Engineer: The target is a FAR1 domain-containing protein from Phycomyces blakesleeanus: MNPLNKETFVADGIQYYRVKQPLPTPPPNGYKDMAEAVGKMQEYALSNNFALATKDRKPTRVYLKCSKGGRYRSTRKIQECDRKKISPSRLTGCPYLLKLSYKKSIQGYMPLKPTREIEGYHNHPLDEKCLESTLKGRLSKISIDDVKEIAKLIDNNAKTRDIQRAINDDSHAGHKLYVSDINNIKAAFARISAPTQDAGTKLVKVMESKGYRVINNVNQN

The starting minibinder, 86 residues long, is: SKKELIEEFRKIVEAFKEMLKILKEELEKGSSDFINEAYLLLIFTYLLIGKVEGMSNSPEAEEIKAELEEIAEELKEVIKEMKKMQ

Where do they meet?

Analyst: The binder's second helix lies along a mostly helical target surface, including V147, A151, F189 and I192, with the first and third helices at its flanks. Residues numbered above 100 are the target's; the others I mention are the binder's. All structures and binding effects here come from computation, not measurement.

Engineer: In the model, does E37L tighten or loosen the complex?

Analyst: Neither; predicted binding is about the same. Leucine rests against M207 as glutamate does, so the charge seems dispensable. We keep the starting sequence as the parent.

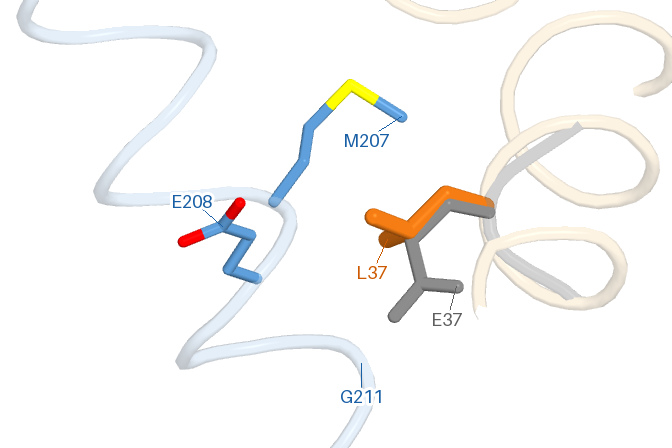
E37L near target M207, E208 and G211, with the old binder laid onto the new pose; old side chains are gray, new ones orange and target residues blue. Throughout, dashed lines are the polar contacts of just the one model drawn; the description keeps to bonds found in a majority of the models.

Engineer: Is L42Y worth pursuing?

Analyst: No, it is predicted to bind worse. The leucine in helix 2 sits against V147, whereas the tyrosine variant cannot be placed reliably. The larger ring may not fit.

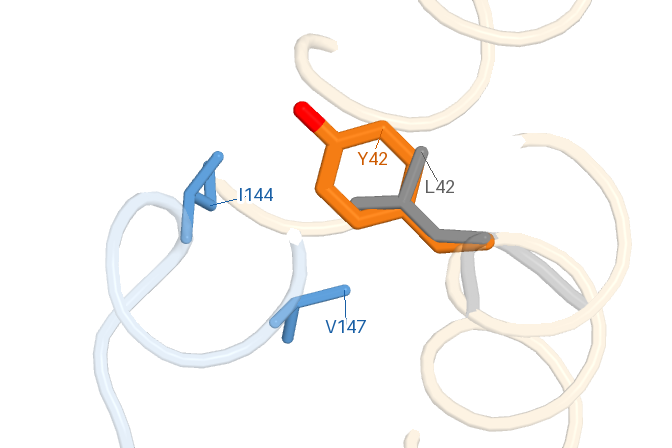
L42Y laid onto the earlier pose, near target I144 and V147.

Engineer: What's the effect of L41V?

Analyst: Neutral, as predicted. L41 only grazes L203, and the shorter valine makes no lasting contact, so there is probably little to lose. The parent stays.

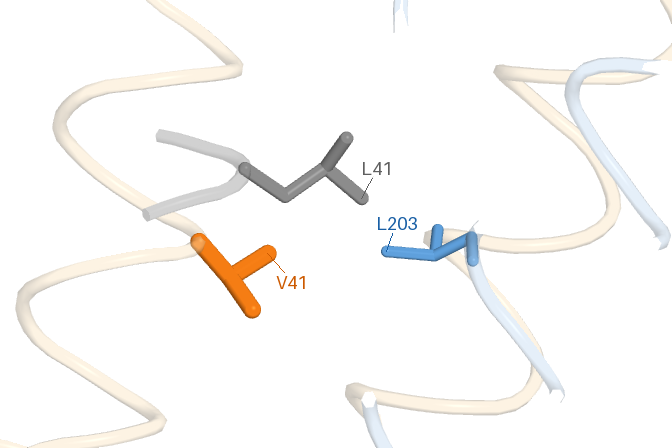
L41V beside target L203.

Engineer: Following L47F, how does the binder compare with the parent sequence?

Analyst: Its predicted binding is worse. L47 nestles among A151, I154 and F189, and with phenylalanine the pose becomes uncertain. Both are hydrophobic, so I suspect shape matters here.

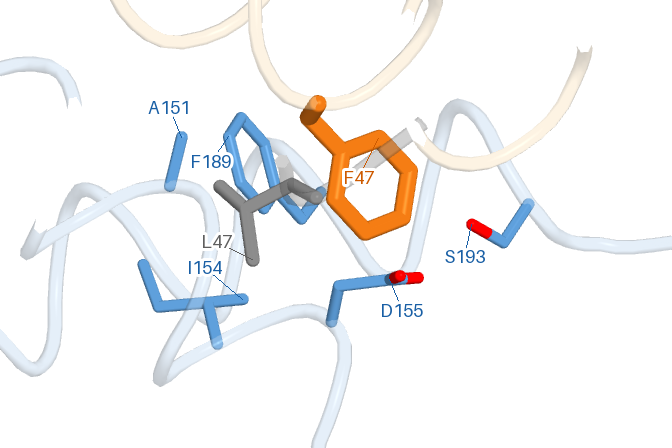
L47F among target A151, I154, D155, F189 and S193.

Engineer: Does F44V/Y46M/L47K compromise recognition of the target?

Analyst: Yes, severely in the prediction, and no dependable pose emerges. In the parent, F44 covers A188, F189 and I192, while Y46 lies along V147, K148 and A151. Removing both rings and putting a charge in L47's greasy niche plausibly disrupts the core, though I can't apportion the blame.

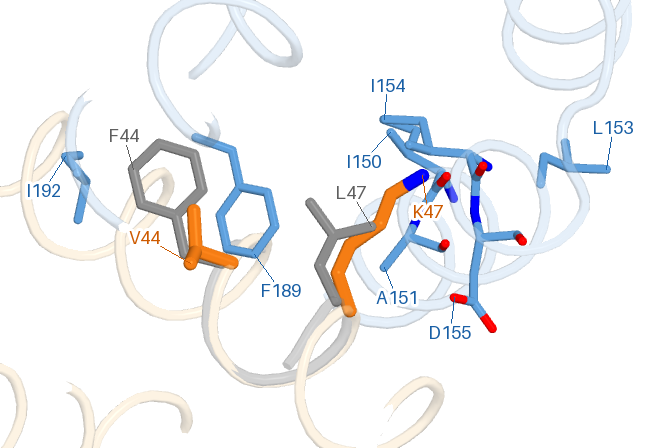
L47K and F44V laid onto the earlier pose, near target A151, I154, F189 and I192.

Engineer: Does F16Y/L23N/Y46F tighten or loosen the modelled complex?

Analyst: It loosens it, leaving the pose unresolved. F16 in helix 1 normally meets I192, and gains a hydroxyl that may be awkward to bury. Y46 loses its own hydroxyl. L23 has no lasting target contact, but a polar replacement could unsettle the fold. Any of these might be responsible.

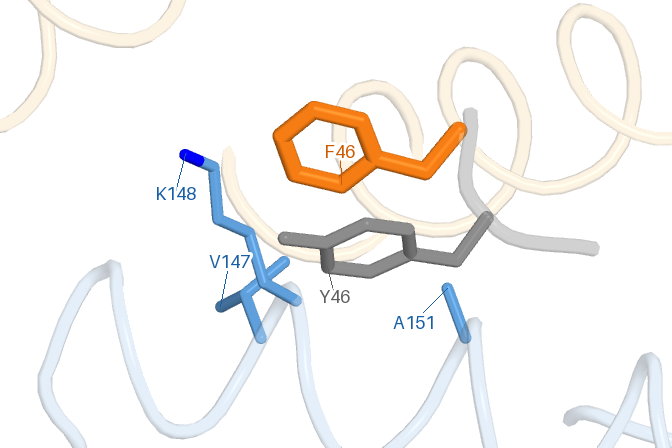
Y46F near target V147, K148 and A151.

Engineer: Is E18N/L47E worth pursuing?

Analyst: No, expected binding is worse, with no trustworthy placement. E18 doesn't hold the target, so I suspect the carboxylate in L47's hydrophobic niche, although this candidate doesn't isolate it.

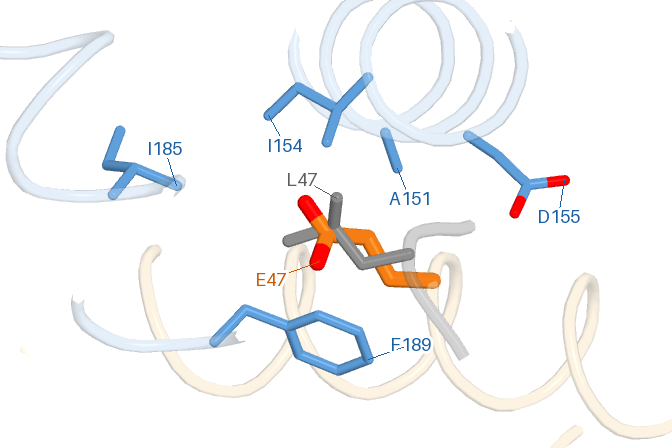
L47E among target A151, I154, D155, I185 and F189.

Engineer: How would you sum up N36P?

Analyst: Strongly positive for predicted binding. Asparagine, early in helix 2, hydrogen-bonds to the K136 backbone and touches L139. Proline gives up that bond and sits against K136, S140 and Y212. Elsewhere, Y39 reaches S143 and I144, and K83 bonds to the I142 backbone. Proline suits a helix's first turn, and its rigidity may seat this end better. This becomes the parent sequence.

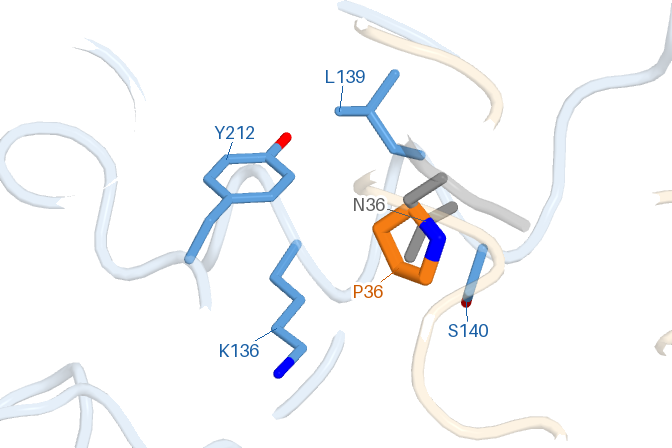
N36P with target K136, L139, S140 and Y212.

Engineer: How does E37N/Y39I/G50Y compare with that parent?

Analyst: It binds better in the model, and all three swaps carry forward. G50 hardly reaches D155, while tyrosine spreads over A151, K152 and D155. N37 keeps Y212 but loses glutamate's contacts with M207 and R213 and its salt bridge to K136. I39 trades tyrosine's hydrogen bond to the I142 backbone for packing against L139, S140 and I142. Filling the space at 50 is an attractive explanation, but the swaps aren't separated.

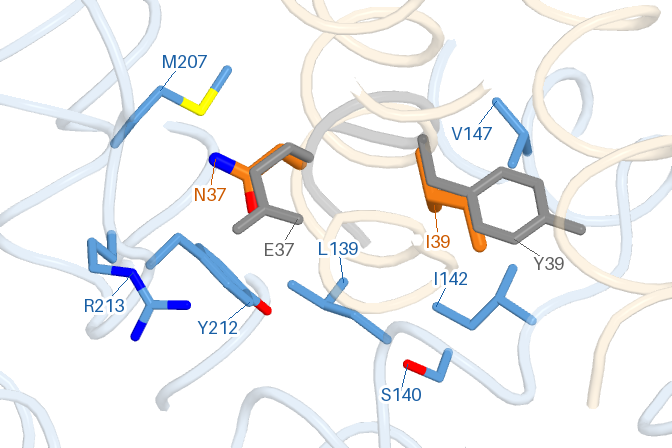
Y39I and E37N near target L139, S140, I142, M207, Y212 and R213.

Engineer: Does E8N compromise recognition?

Analyst: No, predicted recognition is essentially unaffected. This helix 1 position keeps touching P195, and its hydrogen bond moves from the backbone of T196 to that of S193. It looks like an even trade, and the parent stands.

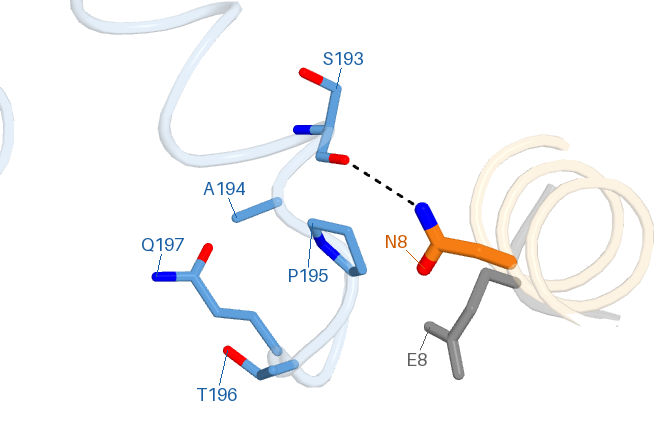
E8N beside target residues S193 to Q197.

Engineer: Does I22L/P36Q/Y50V tighten or loosen the complex?

Analyst: The modelled complex loosens greatly. L22 retains isoleucine's contact with I215, but Q36 keeps only L139, losing proline's K136 and Y212. V50 touches D155 without covering A151 and K152. Losing the proline and the broad ring could both contribute.

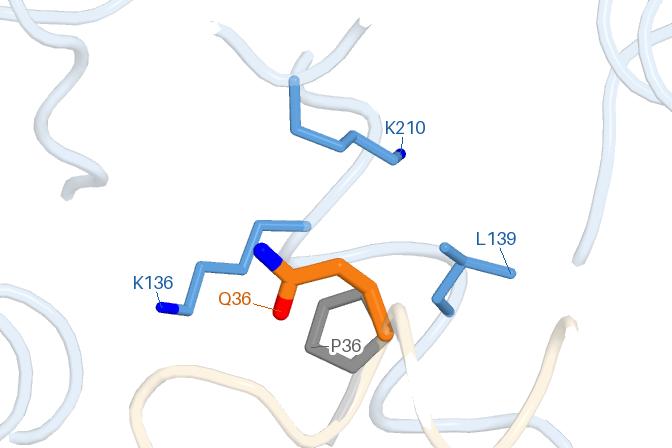
P36Q near target K136, L139 and K210, with the old binder laid onto the new pose.

Engineer: Is E8N/K76E worth pursuing?

Analyst: Yes, it is predicted to bind better, and becomes the parent sequence. In helix 3, E76 keeps lysine's contact with I144 and adds a salt bridge to K148. N8 bonds to the backbones of both S193 and T196. Since E8N alone is neutral, the charge reversal probably supplies the gain.

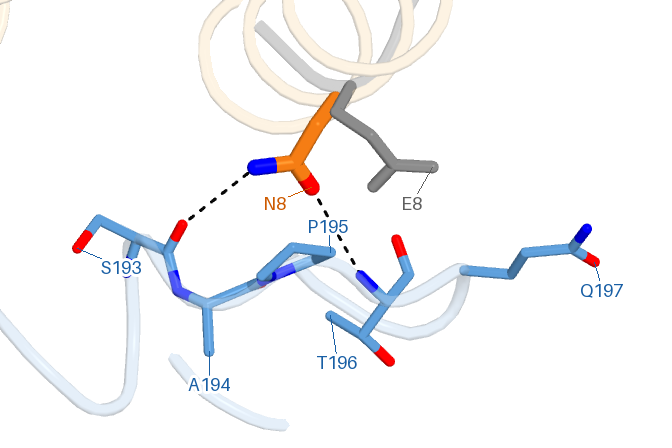
E8N alongside target S193, A194, P195, T196 and Q197.

Engineer: What does L42A/E67K/K80R do?

Analyst: Neutral, by prediction, so the parent stays. Alanine loses leucine's contact with I144 and just brushes V147. R80 has less hold on I144 than lysine, and position 67 stays clear of the target. These contacts seem expendable, unless the effects cancel.

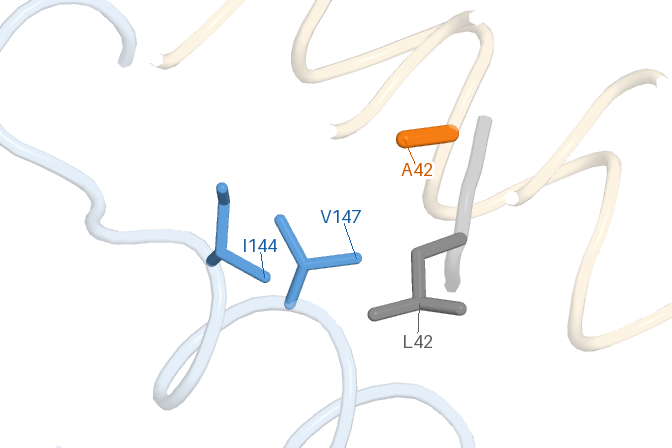
L42A near target I144 and V147.

Engineer: Following N8Y/I39F, how does the binder compare?

Analyst: Predicted binding is worse than the parent's. Y8 exchanges backbone bonds to S193 and T196 for ones to I192 and A194, and touches more of that stretch. F39 meets I142 and V147, as isoleucine does in this parent. Nearby, L42 loses I144, but the contacts don't clearly explain the decline.

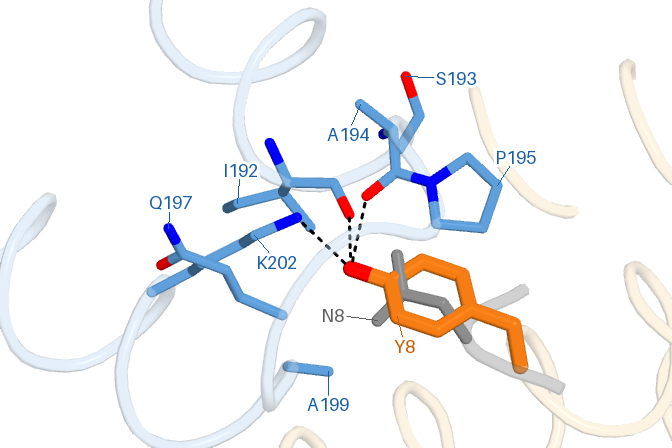
N8Y near target I192, S193, A194, P195 and A199.

Engineer: Does K11E/L42A/G54A compromise recognition?

Analyst: No, modelled recognition is about the same, and the parent is retained. K11 in helix 1 leans on Q197; glutamate instead meets A199 and the like-charged D198, without evident net cost. A42 again only skims V147, and position 54 stays off the target.

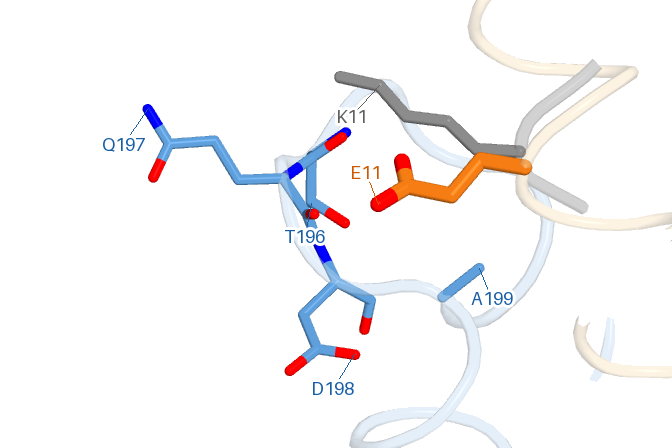
K11E near target T196, Q197, D198 and A199.

Engineer: Does E67K alone tighten or loosen the complex?

Analyst: Neither, in the model. This helix 3 position has no lasting target contact with either charge, which probably explains the indifference. The parent stays.

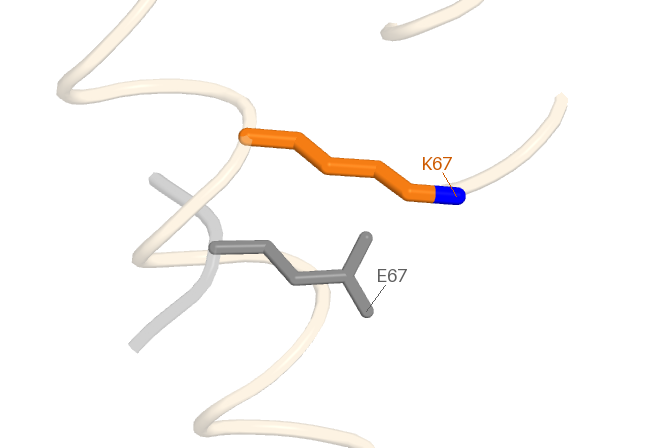
E67K, with no target residue close enough to draw.

Engineer: Is K2Q/K11E/M55L worth pursuing?

Analyst: Not for binding, which is predicted to be about unchanged. Position 2 and loop position 55 don't engage the target before or after. E11 only grazes Q197 and A199, suggesting again that lysine's contact with Q197 matters little.

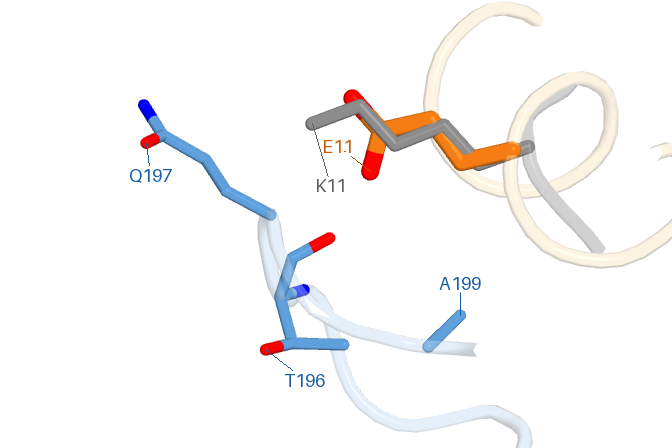
K11E beside target T196, Q197 and A199.

Engineer: Which design comes out best overall?

Analyst: The one carrying E8N/N36P/E37N/Y39I/G50Y/K76E, with a confidently modelled interface and far better predicted binding than the start. Its sequence is: SKKELIENFRKIVEAFKEMLKILKEELEKGSSDFIPNAILLLIFTYLLIYKVEGMSNSPEAEEIKAELEEIAEELEEVIKEMKKMQ

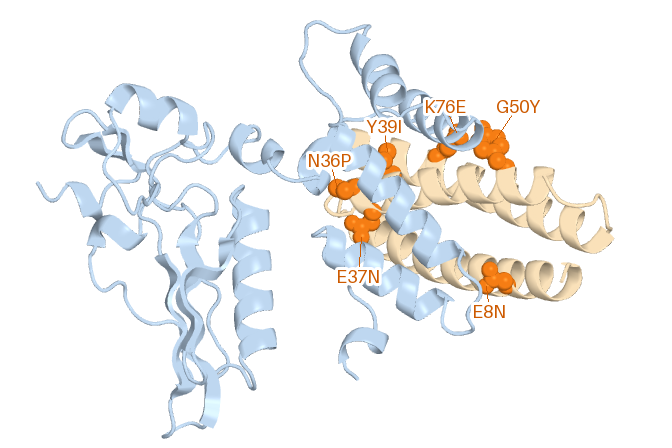
The final complex, with the target pale blue, the binder pale orange and side chains that differ from the start as orange spheres.

Engineer: So what does this target want from a binder?

Analyst: The predictions favor a hydrophobic face on helix 2: I43 against V147 and I185, F44 over F189 and I192, Y46 along V147 and K148, and leucine at 47 among A151, I154 and F189. F16 supports it from helix 1.

Around that core, the clearest preference is proline at 36. The predictions also favor an acid at 76 opposite K148 and, with less certainty about their separate roles, tyrosine at 50 across A151, K152 and D155, and isoleucine at 39. Position 8 accepts glutamate or asparagine, while 11, 41 and 67 look tolerant.

They argue against tyrosine at 42, although alanine passes, and against phenylalanine or probably any charge at 47. Swaps that strip the rings from 44, 46 or 50 also fare badly, though only tried in combination.